Student: The target is a DUF3846 domain-containing protein from Butyricicoccus.

Target sequence: MCRMNVLMIDTEHRMYWDDVPNTLEALQAAVGGNIEVVPMDTHLCVICNEEDKLLGLPPVAAMPARRDVLCGPLVICRTTPDGEFTDAEEDDLYTVGEYLILVRCTEGDQ

Starting nanobody, numbered sequentially: QVQLVESGGGLVQVGGSLRLSCVVSGSTFSSSYVGWYRQAPGKRREMVADINSRGRTFYAGSVKGRFTISRDNAKKTSYLQMNNVKPEDTGVYYCRLASFGMYWGQGTQVTVSS

Predicted structure:
């Protein structure tokens, strides 16, 4: 089974690296439902729950370029030239910082 | 394998209208984020419009109010309706599918003539 190294952002705004199966099922489990893939640049994307706002998931990150707030656990990975998901890399943290602003207002509630 | 086929490009006069189509095969379309991007000569590829699986849309400021993205999940097709076109809309228009992967079409040329 092909695996990939991804950047996770959880609902407590903790960022950490994880090694997950490169499968739809693993990504669905990570976000807690059907996935939505939101591009950040041509090679990097963020994966979230497609029904995040309908399910009332906690806000996690704002995407100012898209006027959107992503809710629930997030998975960040790259894509290959053929379009498949693949490992995110440490240098991608700079791109993440350009596109996502962590929403910290929920940290104090717990 | 995922394939995206754009169509509907061509010449259009300033102020005119054109409708682009993107037919997707080899992927689950209904759970996807579909986008239209464009690239003018010497410029970077830029997002024009996106639509998620539930129909929420977003537009670049330069096209807002003039372009409309839509989707037909039964036909696995996304549309970009381009109205009141301007010379700066000239470029190659690419369909992009974000599903289990990120996939691009080969592009369709749109040329706005005066």
């Amino acid at each position: 089974m092909c695996r990939m190294n991804v950047l996770m952002i959880d609902t407590e705004h903790r960022m950490y690296w994880d090694d997950v199966p490169n499968t739809l099922e693993a990504l669905q489990a990570a976000v807690g439902g059907n996935i939505e893939v939101v591009p950040m640049d041509t090679h990097l994307c963020v994966i979230c729950n497609e029904e995040d706002k309908l399910l009332g998931l906690p806000p996690v990150a704002a995407m100012p370029a898209r006027r959107d707030v992503l809710c629930g656990p997030l998975v960040i990975c790259r894509t290959t030239p053929d379009g498949e998901f693949t490992d995110a890399e440490e240098d991608d943290l700079y791109t993440v910082g350009e596109y996502l602003i962590l929403v910290r207002c929920t940290e104090g509630d717990q | 394998q995922v394939q995206l086929v754009e169509s509907g490009g061509g010449l259009v006069q300033v102020g005119g209208s054109l409708r682009l189509s993107c037919v997707v095969s080899g992927s689950t379309f209904s759970s996807s984020y579909v986008g239209w991007y464009r690239q003018a000569p010497g410029k970077r590829r830029e997002m024009v419009a996106d639509i998620n699986s539930r129909g929420r849309t977003f537009y670049a400021g330069s096209v807002k109010g003039r372009f409309t993205i839509s989707r037909d999940n039964a036909k696995k097709t996304s549309y970009l309706q381009m109205n009141n076109v301007k010379p700066e809309d000239t470029g190659v228009y690419y369909c992009r599918l974000a599903s289990f992967g990120m996939y691009w079409g080969q592009g369709t040329q749109v040329t706005v003539s005066s």

Tutor: All structures and binding effects here are computed, not measured.

Student: What does M102V do in the binder's CDR3?

Tutor: It is predicted to be deleterious. Met102 lies against target Pro39, His43, Cys45 and Thr79, and its backbone hydrogen-bonds to that of target Gly83. With valine, no reliable pose emerges, perhaps because a short, branched side chain cannot fill the same space.

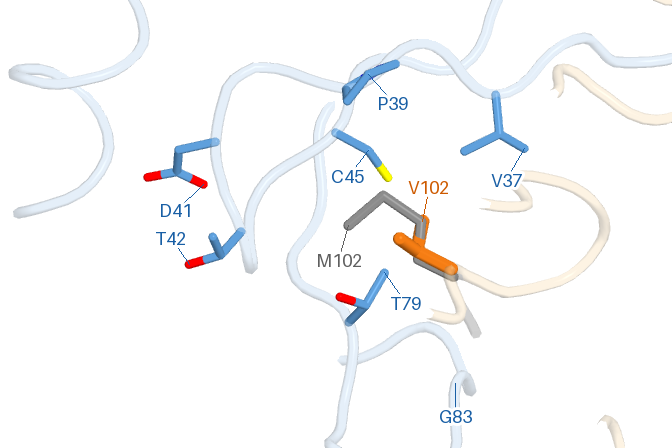
M102V, with the old side chain gray, the new one orange, and target residues including Pro39, Cys45 and Thr79 blue. Dashes in these pictures mark polar contacts in a single prediction; some don't hold up in repeat predictions, and the text doesn't count them.

Student: And R96M, in the same loop?

Tutor: Predicted binding is greatly improved. Binder Arg96 touches target Pro39 but puts a positive charge near target Arg66. Methionine keeps the proline contact and probably relieves that repulsion. This variant becomes the parent sequence.

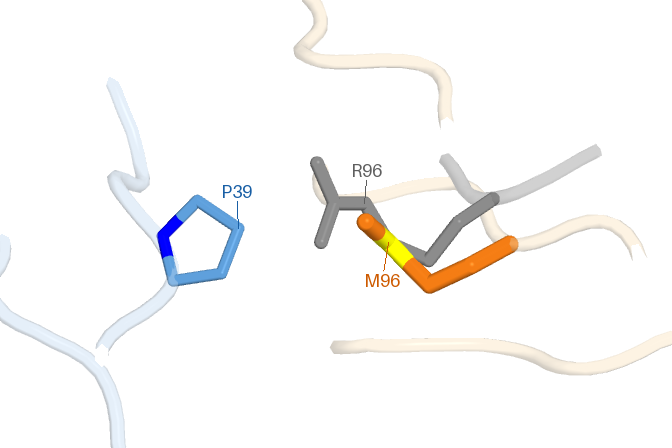
R96M beside target Pro39.

Student: What about D50T in CDR2 with F100I in CDR3?

Tutor: The pair underperforms badly in silico. Binder Asp50 forms a salt bridge with target Arg66, while Phe100 nestles among target Thr23, Leu24, Leu27 and Phe85. The variant gives up both the charge and the aromatic ring, and its placement becomes uncertain. Either loss could be responsible.

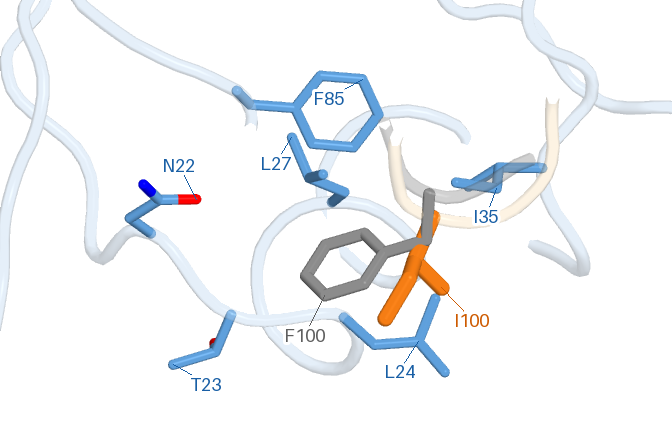
F100I near target Thr23, Leu24, Leu27 and Phe85.

Student: How do A98Y and M102L fare together in CDR3?

Tutor: They are predicted to be strongly deleterious. Binder Ala98 rests on target Val37, where tyrosine may be too bulky, and leucine may fit Met102's site poorly. With no dependable pose, neither idea can be checked.

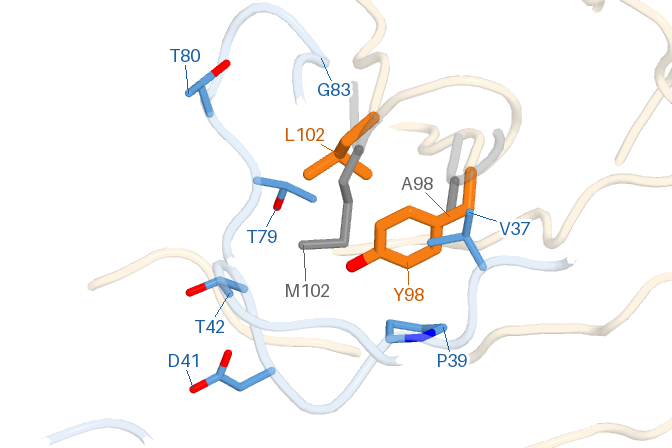
A98Y and M102L near target Val37, Pro39 and Thr79.

Student: What happens with A98V?

Tutor: Predicted binding is sharply reduced. Valine adds just two methyl groups, yet the binder no longer docks convincingly. I infer that there is little spare room against target Val37.

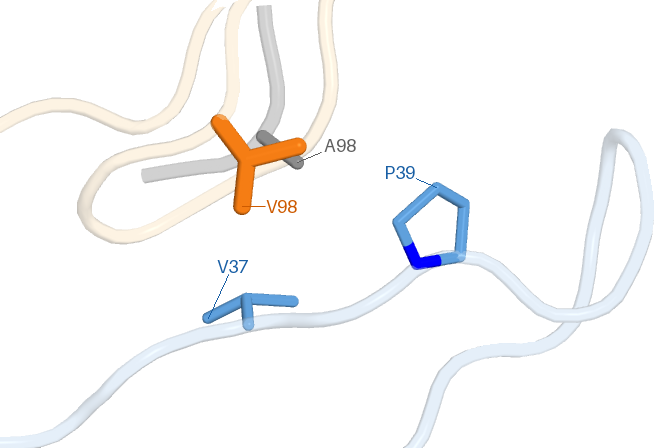
A98V beside target Val37 and Pro39.

Student: And G101F with Y103L, also in CDR3?

Tutor: This variant falls far below the parent sequence in silico, with no trustworthy pose. Binder Gly101 skims target Val37, Thr79, Gly83 and Phe85, and Tyr103 leans on target Asp82 and Gly83. A ring replacing glycine could crowd the loop, but the pair doesn't isolate that.

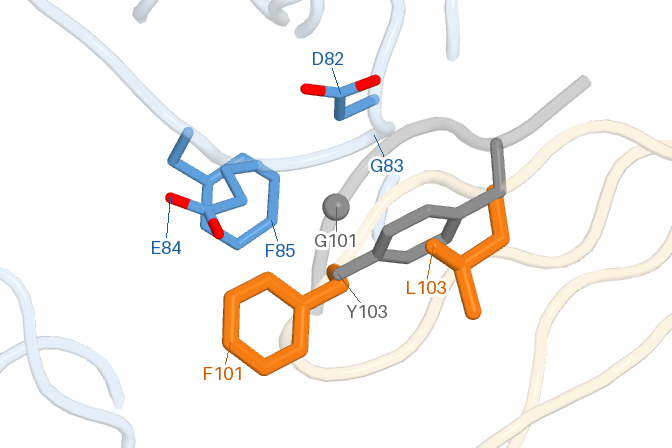
G101F and Y103L near target Asp82, Gly83 and Phe85.

Student: What about S31N in CDR1 with M102Q?

Tutor: Together they are predicted to be highly deleterious. Binder Ser31 only grazes target Glu50, whereas Met102 is well surrounded. Glutamine's polar amide may suit that site poorly, though the complex is too uncertain to assign blame.

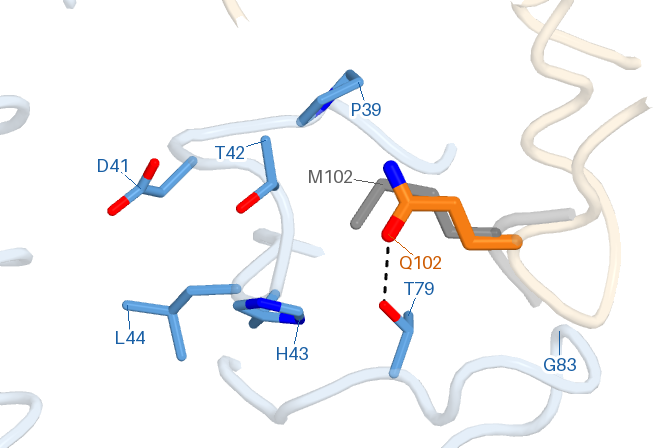
M102Q near target Pro39, Thr42, His43 and Thr79.

Student: How does R56Y do in CDR2?

Tutor: It outperforms in silico and joins R96M in the parent sequence. Binder Arg56 makes a salt bridge with target Asp68 and hydrogen-bonds to the backbone of target Arg66 and Arg67, while tyrosine holds no lasting contact. Elsewhere, binder Ser31 gains a hydrogen bond to target Glu50 and framework Arg44 pairs with target Asp41, though Met102 leaves target His43. The benefit may be indirect.

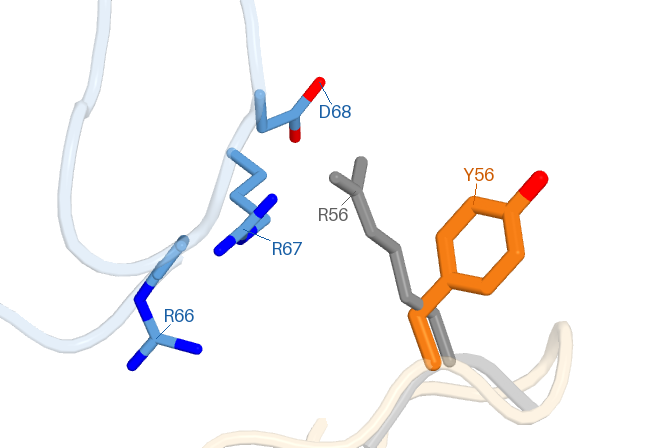
R56Y near target Arg66, Arg67 and Asp68.

Student: What if G101S and M102S are combined?

Tutor: Predicted binding drops steeply, and the pose is unresolved. Serine restricts the backbone more than Gly101 does, and is too short to reproduce Met102's packing on target Pro39, Thr42 and Thr79. Both could matter.

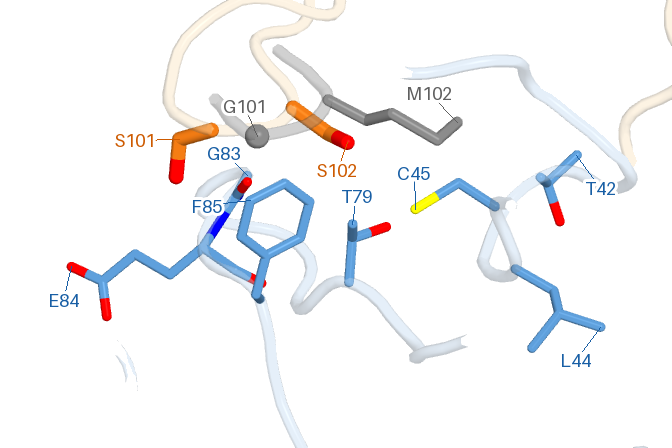
G101S and M102S laid onto the parent's pose, near target Thr42, Thr79, Gly83 and Phe85.

Student: And D50N?

Tutor: The mutation is predicted to be severely deleterious, leaving no credible pose. Asparagine resembles aspartate in shape but cannot form the salt bridge to target Arg66. That points to the charge itself, and fits the earlier variant containing D50T.

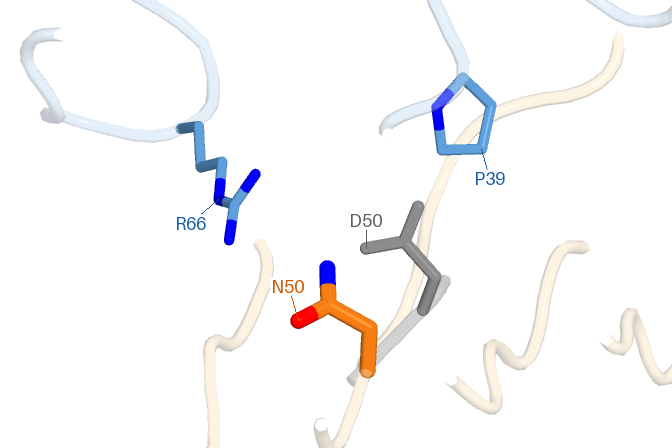
D50N near target Pro39 and Arg66.

Student: What do S31R and the CDR2 mutation F58S do together?

Tutor: They underperform in silico. Binder Arg31 turns the hydrogen bond with target Glu50 into a salt bridge. However, Phe58's packing on target Ala65 and Arg66 dwindles to a light touch on Arg66, and binder Arg44 loses target Asp41. The new salt bridge apparently doesn't compensate.

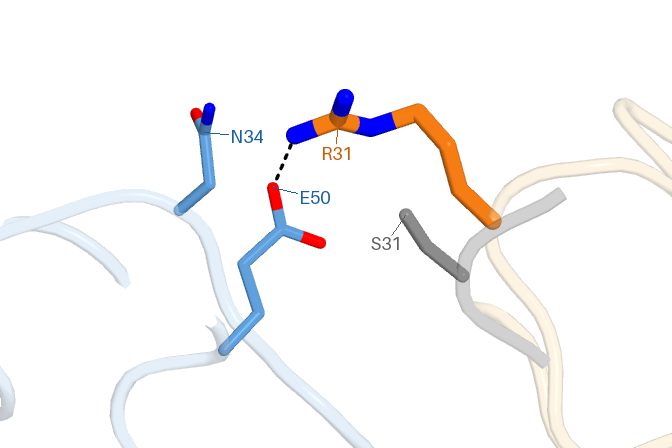
S31R near target Asn34 and Glu50.

Student: How about F58Y with G101N?

Tutor: Predicted binding is much reduced, and the binder's position is unclear. Tyrosine adds only a hydroxyl to the ring lying on target Ala65 and Arg66, while asparagine adds a side chain near target Val37, Gly83 and Phe85. I suspect the glycine's loss, but both changed at once.

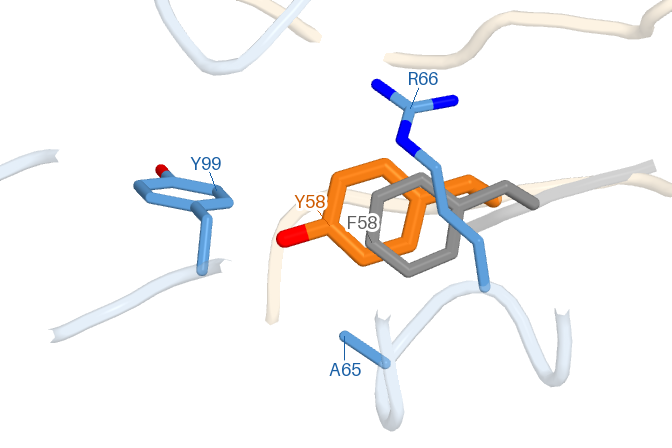
F58Y near target Ala65, Arg66 and Tyr99.

Student: What does Y103L do alone?

Tutor: It is predicted to be neutral, so the parent sequence stays. Leucine gives up Tyr103's contact with target Gly83. Binder Ser31, Arg44 and Met96 also lose contacts, while binder Arg45 gains a backbone hydrogen bond to target Thr42. The ring seems dispensable, casting suspicion on G101F in the earlier pair, although that parent differed.

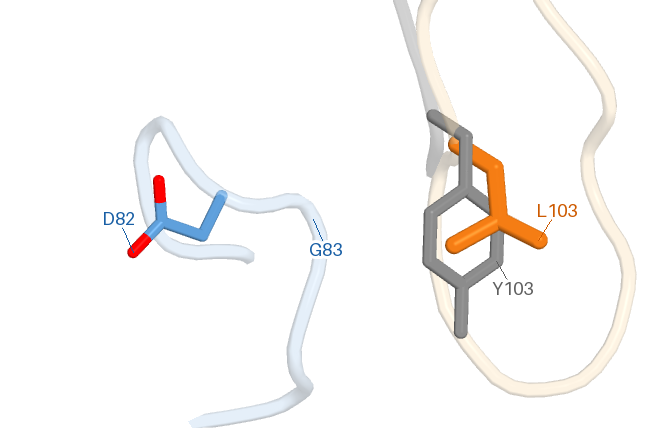
Y103L beside target Asp82 and Gly83.

Student: And N52Y in CDR2?

Tutor: It underperforms by a wide margin in silico. Binder Asn52 just brushes target Glu36, so lost contacts explain little. No clear pose forms with tyrosine, whose ring may not fit there.

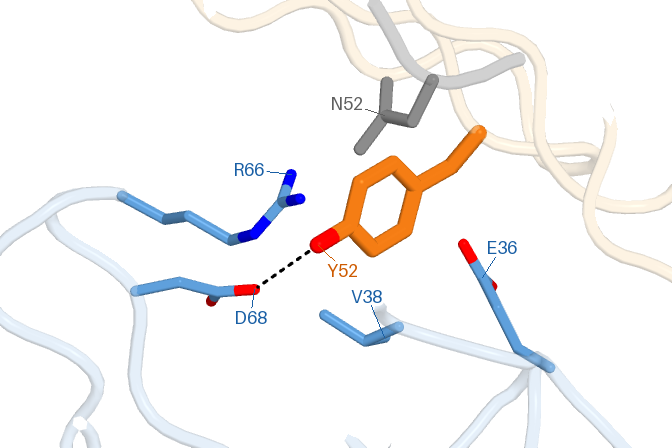
N52Y near target Glu36, Val38, Arg66 and Asp68.

Student: What about A98Y by itself?

Tutor: Predicted binding is drastically reduced, without a well-defined complex. Ala98 sits against target Val37 and Pro39 in this parent. Since valine also fares poorly, the space probably calls for a very small side chain.

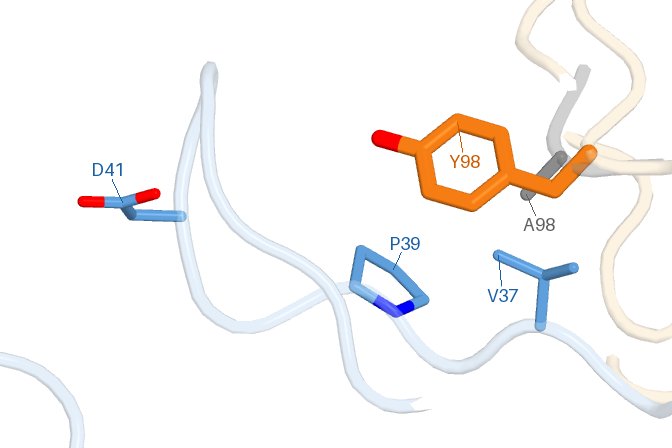
A98Y near target Val37, Pro39 and Asp41.

Student: How does Y33G in CDR1 fare with F58P?

Tutor: The pair is predicted to be beneficial and enters the parent sequence. Binder Tyr33's packing on target Glu36 through Pro39 disappears, and Pro58 only glances off target Arg66. The binder shifts: framework Tyr37 trades target Thr42 for Pro39 and a hydrogen bond to Arg66, and binder Arg44 pairs with target Glu98. Binder Ser31 and Arg54 lose their bonds to target Glu50 and Glu36, respectively. Shedding the rings may allow a better fit, but neither mutation can be credited alone.

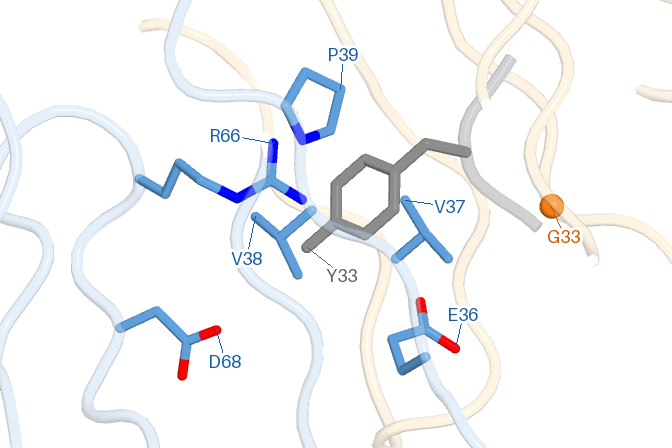
Y33G near target Glu36, Val37, Val38 and Pro39.

Student: And R54Y with Y56R, both in CDR2?

Tutor: Predicted binding improves, and both are carried forward. Binder Arg54 has salt bridges to target Asp52 and Asp68 but lies near target Lys53. Tyr54 instead packs against target Glu50, Glu51 and Leu54, hydrogen-bonding to Glu50's backbone. The restored Arg56 replaces tyrosine's hydrogen bond to target Asp68 with a salt bridge, despite the positive Lys53 and Arg66 nearby. Binder Ser53 gains a backbone hydrogen bond to target Glu50, while its bond to target Glu36 and Tyr37's bond to Arg66 disappear. Since removing Arg56 helps in the earlier parent, its value probably depends on the pose and on residue 54.

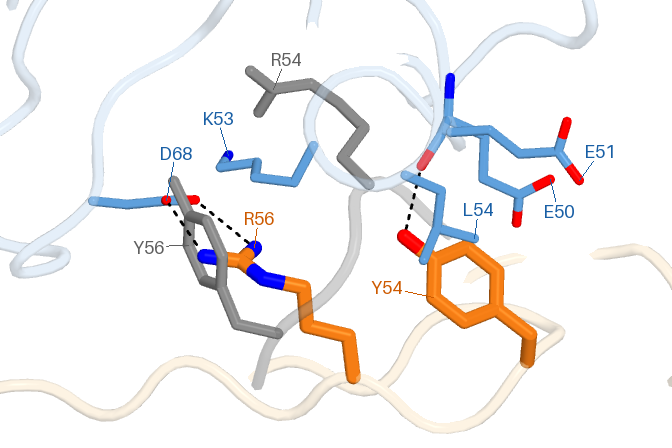
R54Y and Y56R, with the old binder laid onto the new pose, near target Glu50, Glu51, Lys53, Leu54 and Asp68.

Student: What does N52S do?

Tutor: It underperforms in silico. Binder Asn52 lightly touches target Glu36 and Glu50, and serine reaches only Glu36. Binder Ser53 loses its backbone hydrogen bond to Glu50, and Arg56 moves off target Lys53. Asparagine may help position the loop in a way neither serine nor tyrosine can.

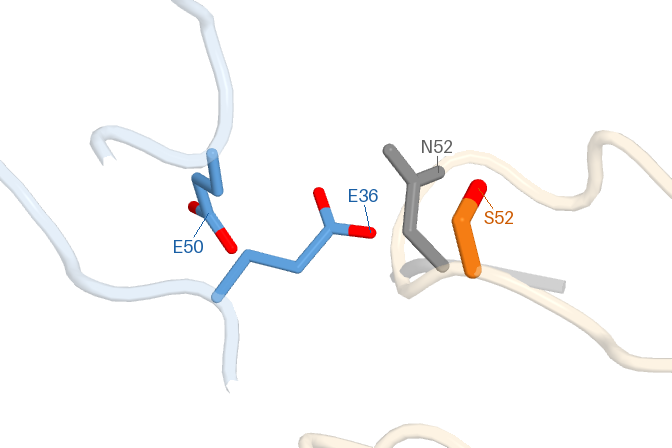
N52S near target Glu36 and Glu50.

Student: Which design comes out best overall?

Tutor: The one carrying Y33G, R54Y, F58P and R96M, with position 56 back to arginine. Its predicted binding is far better than the starting design's, and its interface is modelled with confidence.

Final sequence: QVQLVESGGGLVQVGGSLRLSCVVSGSTFSSSGVGWYRQAPGKRREMVADINSYGRTPYAGSVKGRFTISRDNAKKTSYLQMNNVKPEDTGVYYCMLASFGMYWGQGTQVTVSS

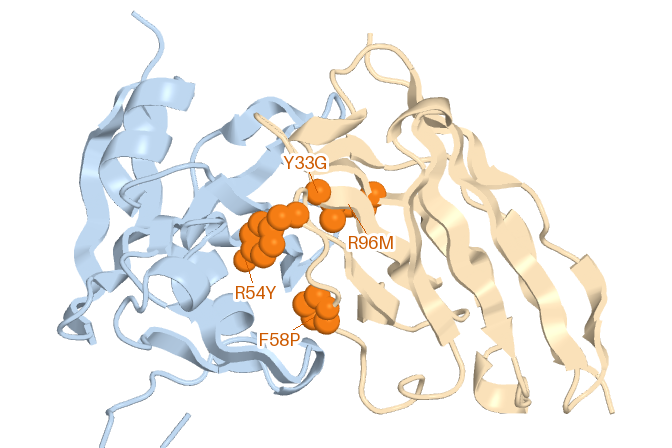
The final complex, with the target pale blue, the binder pale orange, and side chains that differ from the start as orange spheres.

Student: So what does this target want from a binder?

Tutor: The predictions favor a compact, largely nonpolar CDR3: uncharged Met96 on target Pro39, tiny Ala98 on Val37, and long, flexible Met102 reaching Pro39, His43, Cys45 and Thr79. Phe100 covers the target's hydrophobic Leu24, Leu27 and Phe85, and Gly101 seems worth keeping, though both are changed only in pairs. Position 103 tolerates leucine.

In CDR2, they favor negative Asp50 facing target Arg66, asparagine at 52, and Tyr54 against target Glu50 and Leu54 together with Arg56 at Asp68. Gly33 and Pro58 are favored as a pair, with framework Tyr37 on target Pro39 and Arg44 at target Glu98.

They argue against a positive charge at 96, neutralizing 50, enlarging 98, shortening 102, and making 52 much larger or smaller.